# Shaping a minibinder for a Blautia DUF3164 protein

The target is a DUF3164 family protein from Blautia.

Target sequence: MTLGLLKLKVSEEEKNQKKSTEDLEETLRKLRLQKNQLIEIIQEKDQEIKKLRAKDEALRNRMAGCQEQSPVGPVQHNGIGQVMHGIFLEMETREALVPYKNKSKNSQEFFKFRKDDFDAVLKELAVTGQGKISGFSTSEILRFMVQTSVMKIQGSGKHYWMDTQDGQRVKVLLICKTAYEYFLREWEGA

Starting binder sequence: MSRRERRRAFSAEWFAAFRRLQEEVDRVWAAGGGDAYRRINRLQDEFQASFQKHYERLLREEDRE

Predicted structure:
Amino acid sequence: MTLGLLKLKVSEEEKNQKKSTEDLEETLRKLRLQKNQLIEIIQEKDQEIKKLRAKDEALRNRMAGCQEQSPVGPVQHNGIGQVMHGIFLEMETREALVPYKNKSKNSQEFFKFRKDDFDAVLKELAVTGQGKISGFSTSEILRFMVQTSVMKIQGSGKHYWMDTQDGQRVKVLLICKTAYEYFLREWEGA
Amino acid sequence: MSRRERRRAFSAEWFAAFRRLQEEVDRVWAAGGGDAYRRINRLQDEFQASFQKHYERLLREEDRE
């Protein structure tokens, strides 16, 4: 290899390395700009989530109801466990529970129950007034079920699922089978 | 322990566990963070798996009697 050819080869390698370094620096600059844009979006979403959480918490507090009793005296309240028992007993009577087994590794079992039917159950029990759901608002009942995962919710926070029944798309709730059976059959009002 | 006493103990223990789960979910929400929803879902799934396991065990023990 002649000395002139070696100098040419070294000069080309220096150019390629400088160009590669400049390309890398440009890529990093673009990635930093992208990162900063994403951080701003995340901060905006985080602020929106905080506002929605505050609104949701305020609604939950309002839906926990007017907890104050009349000066005449407190109405005797059933515990939330007795309320769950009453709800699930009525749901069993309606014979509209559809077994469902999710595909997860743990193979949890659920019942699908139409949301409209569940809303009708709550309305009927409130109207009959025999204390089955007395002292609890609909939102307090739903909050218990969601928070304790008696009712399964989506990862997005949506509390109902879409199902196809008799060729129609309907909203269903997923009720944990074991929790349903517990409140229906094993809960004894302690 | 009789079957009735065993069911009562199970019922009391697990109803208290449902209430503790509700409180823990509230604490995770109040602490916030970008993954609070994911952490709550994991907590709930783990609770239900544990509950299902213990309830199935209770039923198996009653069948053995």
């Amino acid at each position: 290899m002649t000395l002139g050819l070696l100098k040419l080869k070294v000069s080309e390698e220096e150019k390629n390395q400088k160009k590669s370094t400049e390309d890398l620096e440009e890529t990093l600059r673009k990635l930093r700009l992208q990162k900063n844009q994403l951080i701003e979006i995340i901060q905006e979403k985080d602020q929106e989530i905080k506002k929605l959480r505050a609104k949701d918490e305020a609604l939950r507090n309002r839906m926990a109801g007017c907890q104050e009793q009349s000066p005449v005296g407190p109405v005797q309240h059933n515990g939330i466990g007795q309320v769950m028992h009453g709800i699930f007993l009525e749901m069993e009577t309606r014979e509209a529970l559809v077994p469902y087994k999710n595909k997860s590794k743990n193979s949890q079992e659920f019942f699908k129950f139409r949301k409209d039917d569940f809303d009708a159950v709550l309305k009927e029990l409130a109207v009959t007034g025999q204390g089955k759901i007395s002292g609890f608002s609909t939102s307090e009942i739903l909050r218990f079920m969601v928070q304790t995962s008696v009712m399964k919710i989506q990862g997005s926070g949506k509390h109902y699922w879409m199902d196809t029944q008799d060729g129609q798309r309907v909203k269903v709730l997923l009720i944990c089978k074991t929790a349903y059976e517990y409140f229906l059959r094993e809960w004894e009002g302690a | 322990m009789s079957r009735r006493e065993r069911r009562r103990a199970f019922s009391a223990e697990w109803f208290a566990a449902f209430r503790r789960l509700q409180e823990e979910v509230d604490r995770v929400w109040a602490a916030g963070g970008g993954d609070a929803y994911r952490r709550i879902n994991r907590l709930q799934d783990e609770f239900q798996a544990s509950f299902q396991k213990h309830y199935e065990r209770l039923l198996r023990e009653e069948d053995r009697e």

All structures and binding outcomes here are computed rather than measured, so however believable, they remain predictions.

## The binder's two helices

Step 1 makes the mutation Q52I in the binder's second helix, where Q52 only grazes target Q108 and T178. Is the variant predicted to retain less affinity than the starting design?

Result: Yes, far less. The modelled binder no longer has a reliable position on the target. Such light contacts do not explain so large a loss, and the start remains the running best.

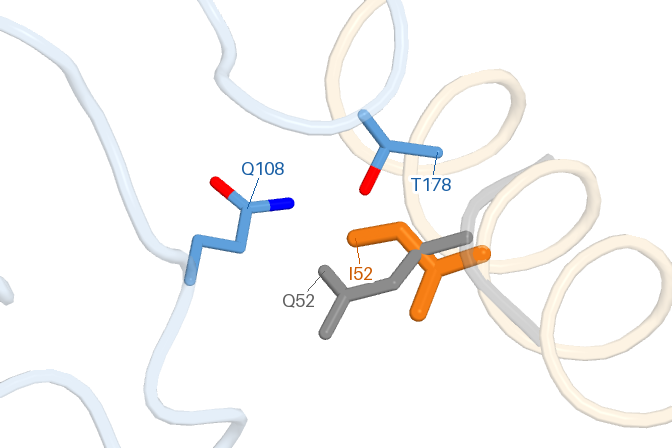
Q52I beside target Q108 and T178, with the old side chain gray, the new one orange and target residues blue. Dashes in these pictures mark polar contacts in a single prediction; a bond that most other predictions lack is treated as absent in the text.

Step 2 combines F15W, F18Y and D26L in the first helix. F15 touches target I80, G81, F183 and W187, while F18 meets target T148, V150, Y182 and F183. D26 forms a salt bridge with target R143 and a hydrogen bond with Q147. How does predicted binding compare with the running best?

Result: It is much weaker, with no dependable bound arrangement. Crowding among the aromatic rings or loss of the charge pair could be responsible, but the mutations cannot be judged separately.

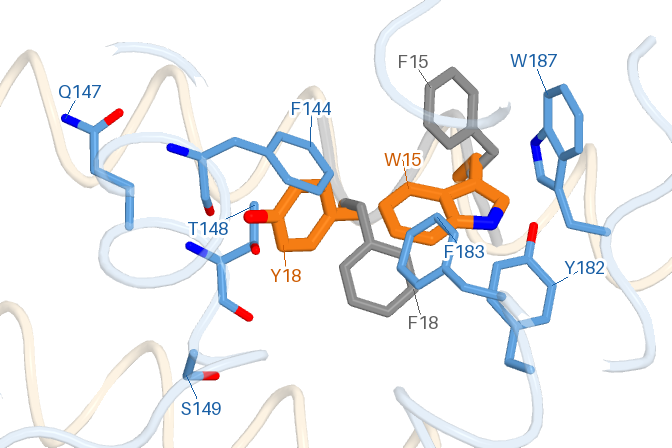
F15W and F18Y among target F144, Q147, T148, S149, Y182, F183 and W187.

Step 3 is Q44F. Binder Q44 hydrogen-bonds to the backbone of target V146 and Q147 and rests against S149. Would this make modelled binding worse or better?

Result: Far worse. No convincing complex emerges, probably because a phenyl ring adds bulk and cannot replace the amide's hydrogen bonds.

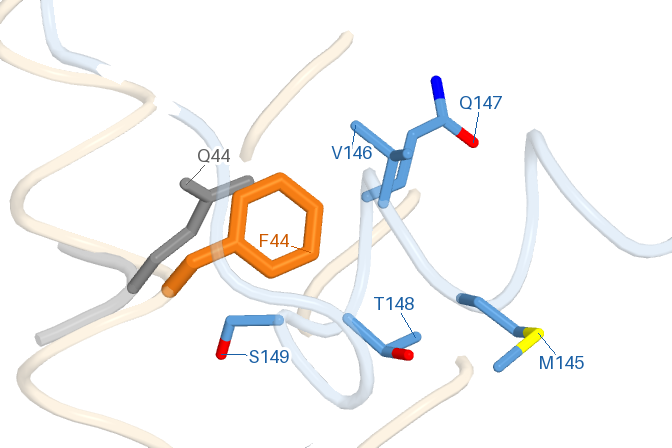
Q44F alongside target M145 through S149.

Step 4 introduces W29E, at a first-helix position with no consistent target contact. Is the variant expected to retain less affinity than the running best?

Result: No, it is predicted to hold more, and W29E carries forward. E29 only brushes target Q147, so contacts say little about why. Glutamate may simply suit this position better than a large hydrophobic ring without a partner.

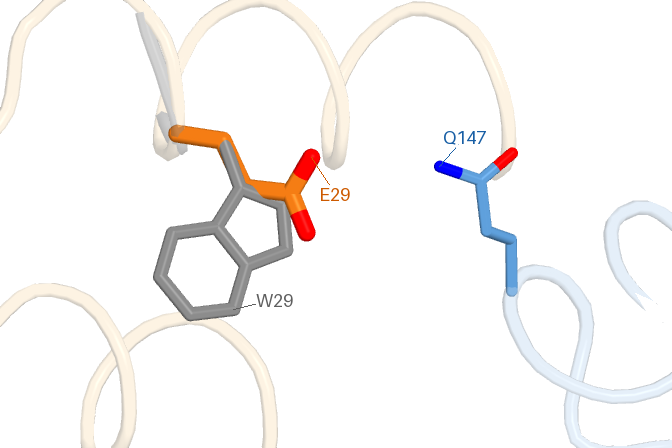
W29E near target Q147.

## Around the target's Y182

Step 5 tries F51Y. Binder F51, in the second helix, sits against target T178, A179 and Y182. How is the variant predicted to bind compared with the running best?

Result: Much more weakly, and its placement becomes uncertain. Tyrosine adds only a hydroxyl, which suggests that this site has little tolerance for extra length or polarity.

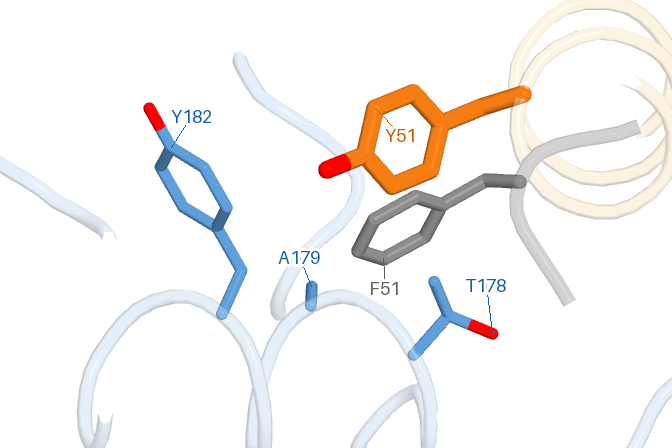
F51Y with target T178, A179 and Y182.

Step 6 makes F18L, replacing the ring that meets target T148, V150, Y182 and F183. Would the binder be predicted to fare worse or better?

Result: Worse. L18 touches target P74 and T148 as the binder shifts. Binder E29 gains a salt bridge with target R143, but F15 loses target I80 and F183. Leucine seems unable to replace the ring's contacts with the target's aromatic pair.

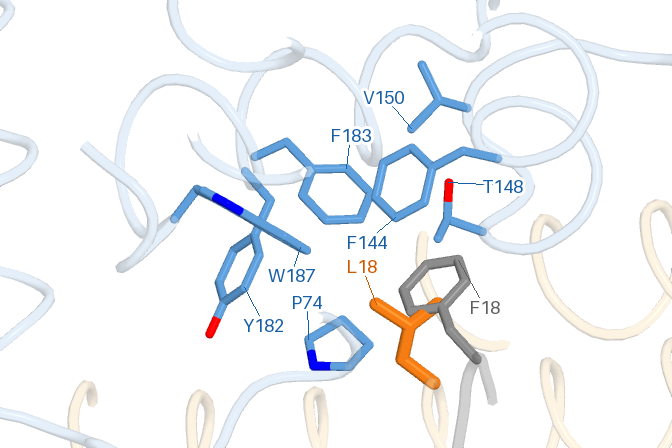
F18L amid target P74, F144, T148, V150, Y182, F183 and W187.

Step 7 brings together S11A, F15Y and F51Y. The backbones of S11 and F15 hydrogen-bond to target Y182, and F15 also touches target M63, I80, G81 and F183. F51 meets target T178, A179 and Y182. Does the variant retain less predicted affinity than the running best?

Result: Yes, far less, with no well-defined complex. F51Y alone already causes a large loss, so the effects of the other two mutations remain unknown.

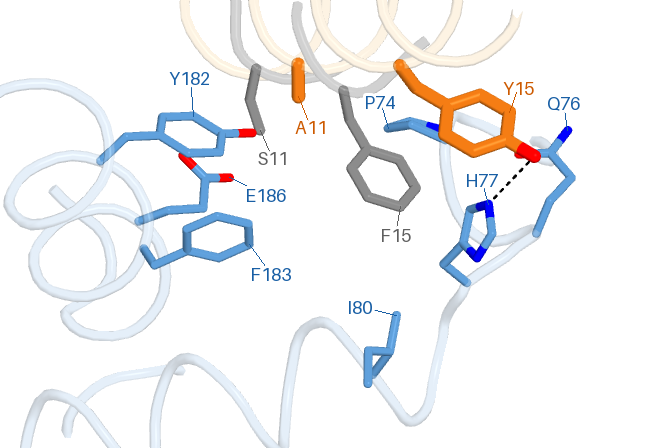
F15Y and S11A near target P74, Q76, H77, I80, Y182, F183 and E186.

## Target Q147, the G155 loop and the T178 helix

Step 8 shortens a binder side chain with Q22N. Q22 lies against target F144 and Q147 and hydrogen-bonds to the latter. How does computed binding compare with the running best?

Result: It is far weaker, and the binder cannot be placed reliably. Asparagine may hold its amide too far back to bond, leaving a polar group unsatisfied at the interface.

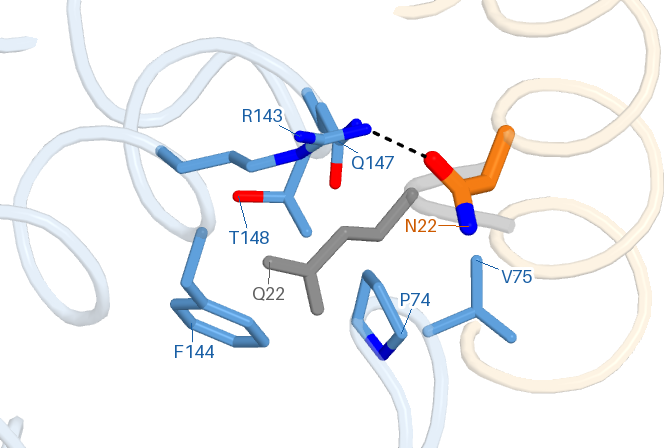
Q22N with target P74, V75, R143, F144, Q147 and T148.

Step 9 is Y37L. Binder Y37, in the second helix, leans on target G155 and hydrogen-bonds to its backbone. Would leucine make predicted binding worse or better?

Result: Much worse, with no trustworthy bound structure. Leucine lacks tyrosine's hydroxyl and long, flat shape, both plausibly useful for reaching a glycine-rich loop.

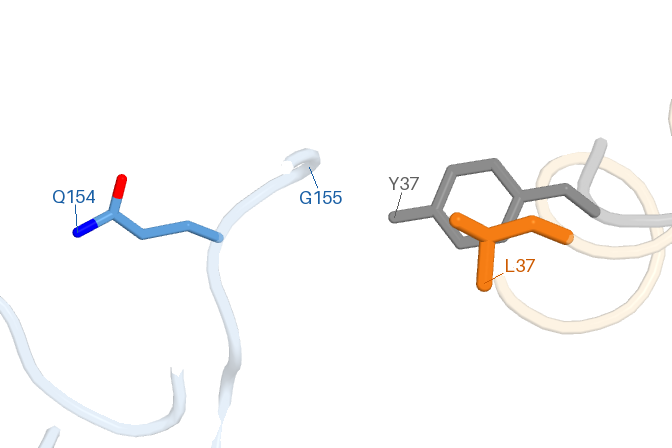
Y37L beside target Q154 and G155.

Step 10 tests Y55H farther along that helix, where Y55 contacts target T178, E181 and E186. Is less affinity expected than for the running best?

Result: Yes, much less is predicted. H55 hydrogen-bonds to target E186 but gives up tyrosine's packing. The binder moves, gaining some contacts while F15 loses target F183 and Q48 loses its bond to target T148. The smaller ring probably supports this end of the interface less well.

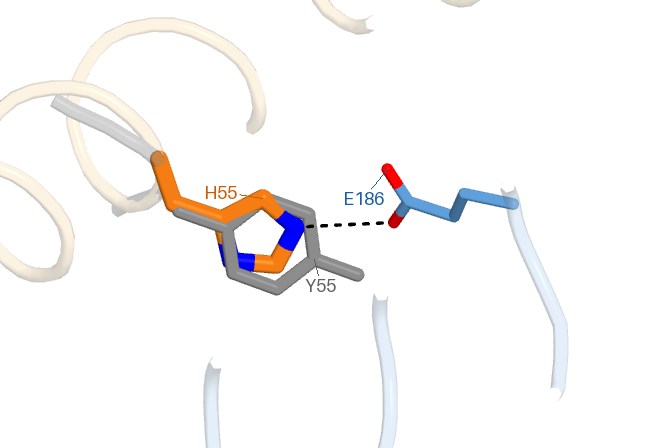
Y55H next to target E186.

Step 11 combines A16L, Q22A and N41Q. Binder A16 and N41 have no regular partner, while Q22 touches target F144 and hydrogen-bonds to Q147. How is this variant expected to bind relative to the running best?

Result: More tightly, by prediction, and all three mutations carry forward. Q41 reaches target I153 and Q154, bonding to the I153 backbone. A22 still touches target Q147, and L16 finds no partner. The binder shifts, and E29 pairs with target R143, while F15 trades target I80 and F183 for packing against Y182.

Glutamine's extra reach is a plausible contributor, and alanine at 22, unlike asparagine, leaves no amide to satisfy. No single mutation can take the credit, though.

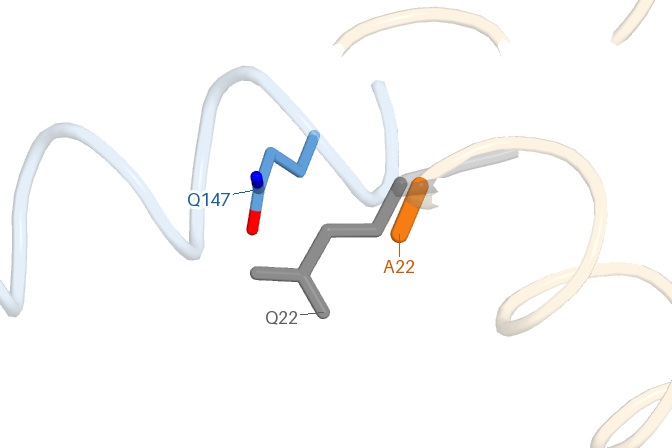
Q22A beside target Q147.

Step 12 makes F51L, where the binder's ring now rests on target T178 and Y182. Would modelled binding become worse or better?

Result: Better, and F51L joins the running best. L51 fits against target T178 and A179. The binder readjusts so that W14 meets target Y182 and S11 bonds to the target's E186 backbone, though some other contacts are lost. Together with F51Y, this suggests that a compact, nonpolar side chain lets the helices seat more comfortably.

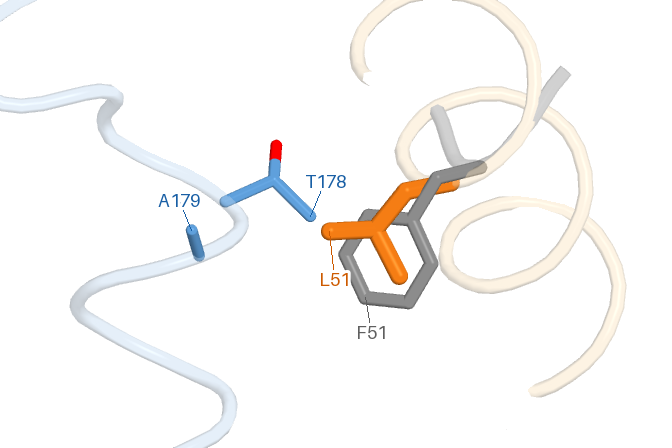
F51L with target T178 and A179.

## The early turns of the first helix

Step 13 introduces E13Y, at a binder position with no lasting target contact. Is the variant predicted to keep less affinity than the running best?

Result: Yes, far less. Y13 finds no partner either, yet the binder shifts, separating F15 from target G81 and F183 and costing Q41 its packing against target I153. The effect appears indirect, and contacts at position 13 do not explain it.

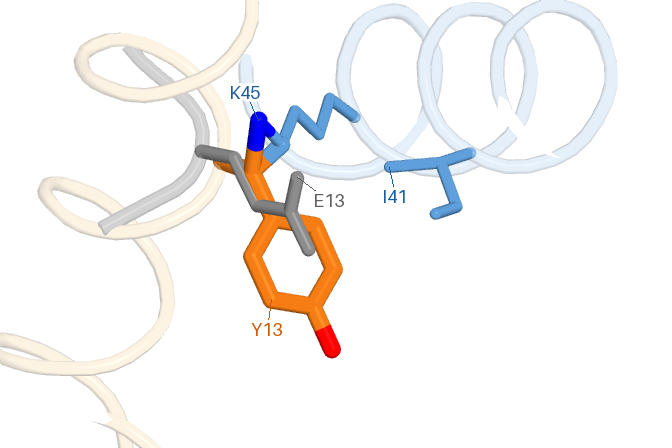
E13Y with the target's I41 and K45.

Step 14 is F10M, replacing a binder ring that lies against target Y182. How does predicted binding compare with the running best?

Result: It is much weaker. M10 does not engage the target, and as the binder moves, R7 loses packing against target E186, while F15 loses target G81 and its bond to Y182. A rigid ring may brace this end in a way that flexible methionine cannot.

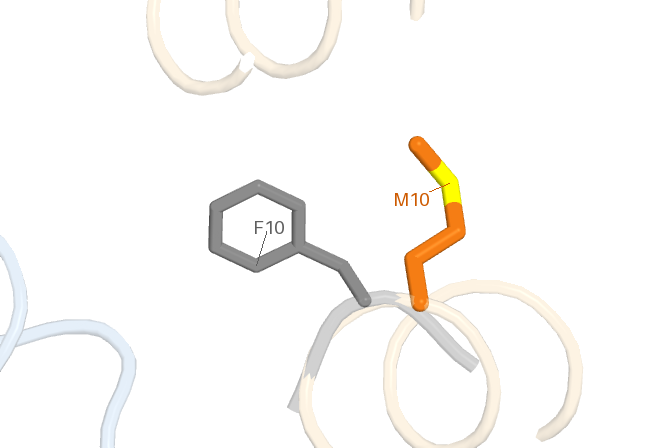
F10M, with no target residue near enough to draw.

Step 15 joins W14V and L16M with Y37P in the second helix. W14 touches target Y182, L16 has no regular partner, and Y37 lies along target I153, G155, S156 and G157. Would these mutations make computed binding worse or better?

Result: Far worse. V14 still touches target Y182, but neither M16 nor P37 engages the target. In the shifted complex, binder Q44 gains a bond to the target backbone while Q41 loses its own. Proline removes the ring and may distort the helix, although its effect is not isolated.

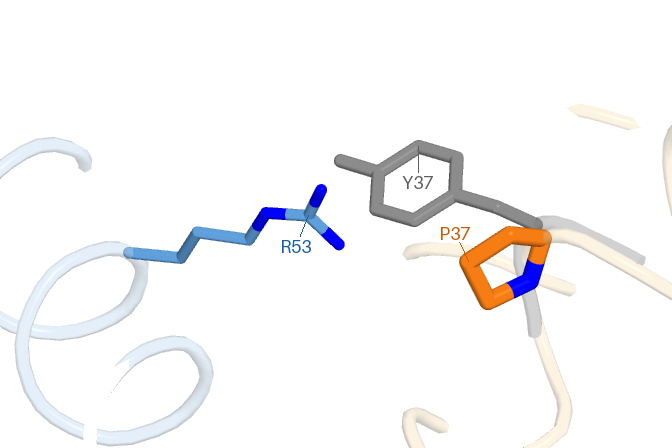
Y37P with target R53.

## The middle of the second helix

Step 16 combines S11R, E29Y and Q44F. S11 hydrogen-bonds with target Y182 and E186, and E29 pairs with target R143. Q44 bonds to the backbone of target V146, M151 and I153. Does the variant retain less predicted affinity than the running best?

Result: Yes, far less, and no credible complex forms in the model. Q44F was damaging alone in the starting design and may suffice here, though losing the salt bridge or crowding position 11 could add to it.

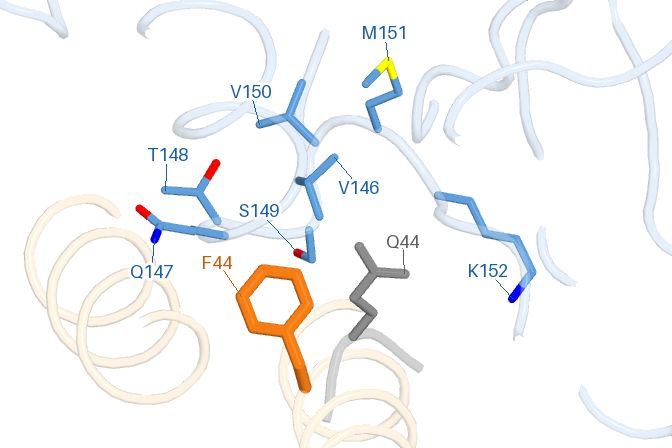
Q44F along target V146 through K152.

Step 17 tries L51D, where binder L51 sits against target T178 and A179. How is the variant expected to bind compared with the running best?

Result: Much more weakly in the prediction, which gives it no clear seat on the target. Aspartate is compact too, but burying its charge without a partner is probably costly.

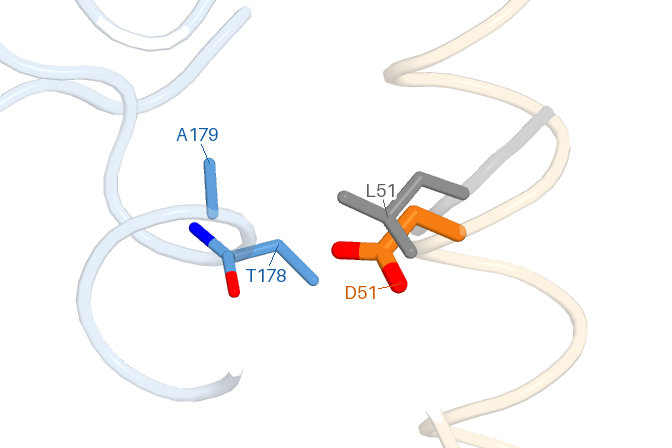
L51D beside target T178 and A179.

Step 18 makes Q44Y, Q48A and L51N. Besides its bonds to the target backbone, Q44 touches target S149 and K152. Q48 bonds to the backbone of target S149 and touches C176, while L51 meets target T178 and A179. Would predicted binding be worse or better?

Result: Far worse, with no reliable bound arrangement. Removing both glutamine amides and making position 51 polar likely undermines hydrogen bonding and packing together, but each mutation's share is unknown.

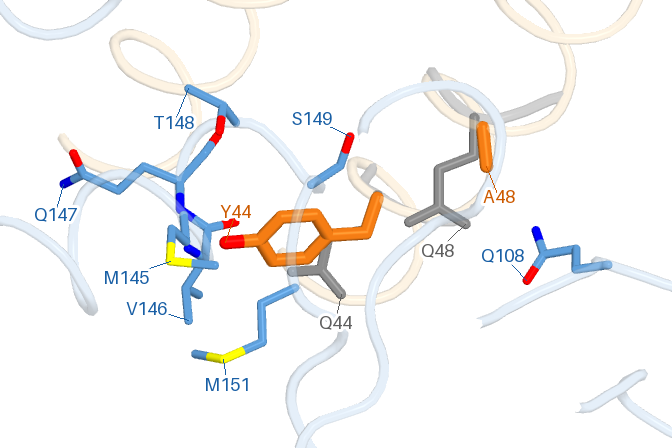
Q44Y and Q48A among target Q108, M145 through S149, and M151.

## The whole interface

The overall best comes from step 12. It carries A16L, Q22A, W29E, N41Q and F51L, has a confidently modelled interface, and is predicted to bind far better than the start.

Final binder sequence: MSRRERRRAFSAEWFLAFRRLAEEVDRVEAAGGGDAYRRIQRLQDEFQASLQKHYERLLREEDRE

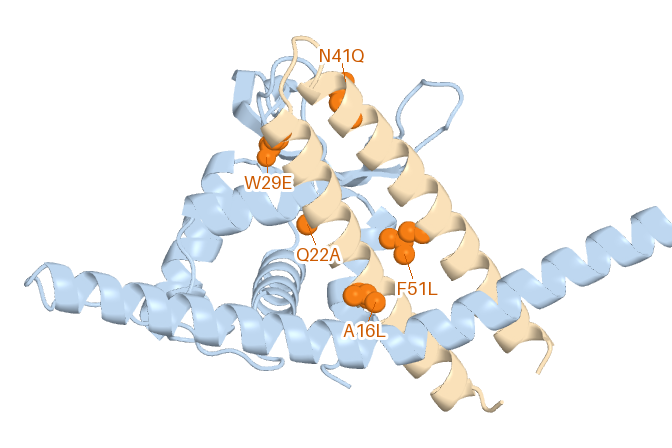
The final complex, with the target pale blue, the binder pale orange and side chains that differ from the start as orange spheres.

The predictions favor aromatic binder residues around target Y182 and F183. Phenylalanine outperforms methionine at 10 and leucine at 18. W14 and F15 complete the cluster, though they are changed only in combinations. Nearby, position 51 does best with compact, nonpolar leucine, and poorly with tyrosine or aspartate.

Along the target backbone from V146 to I153, the models favor binder glutamines at 41, 44 and 48 as hydrogen-bond partners, with the clearest evidence at 44. Tyrosines flank them, Y37 at the target's G155 loop and Y55 at target T178 and E186. Acidic binder residues D26 and E29 complement target R143, and binder R7 and D45 pair with target E186 and K152, respectively. Alanine is accommodated at 22, at least alongside L16 and Q41.

The predictions argue against aromatic rings at 44, smaller replacements for either flanking tyrosine, and asparagine at 22. They also favor keeping E13 and Q52 over the more hydrophobic replacements tried, even though neither makes much contact with the target.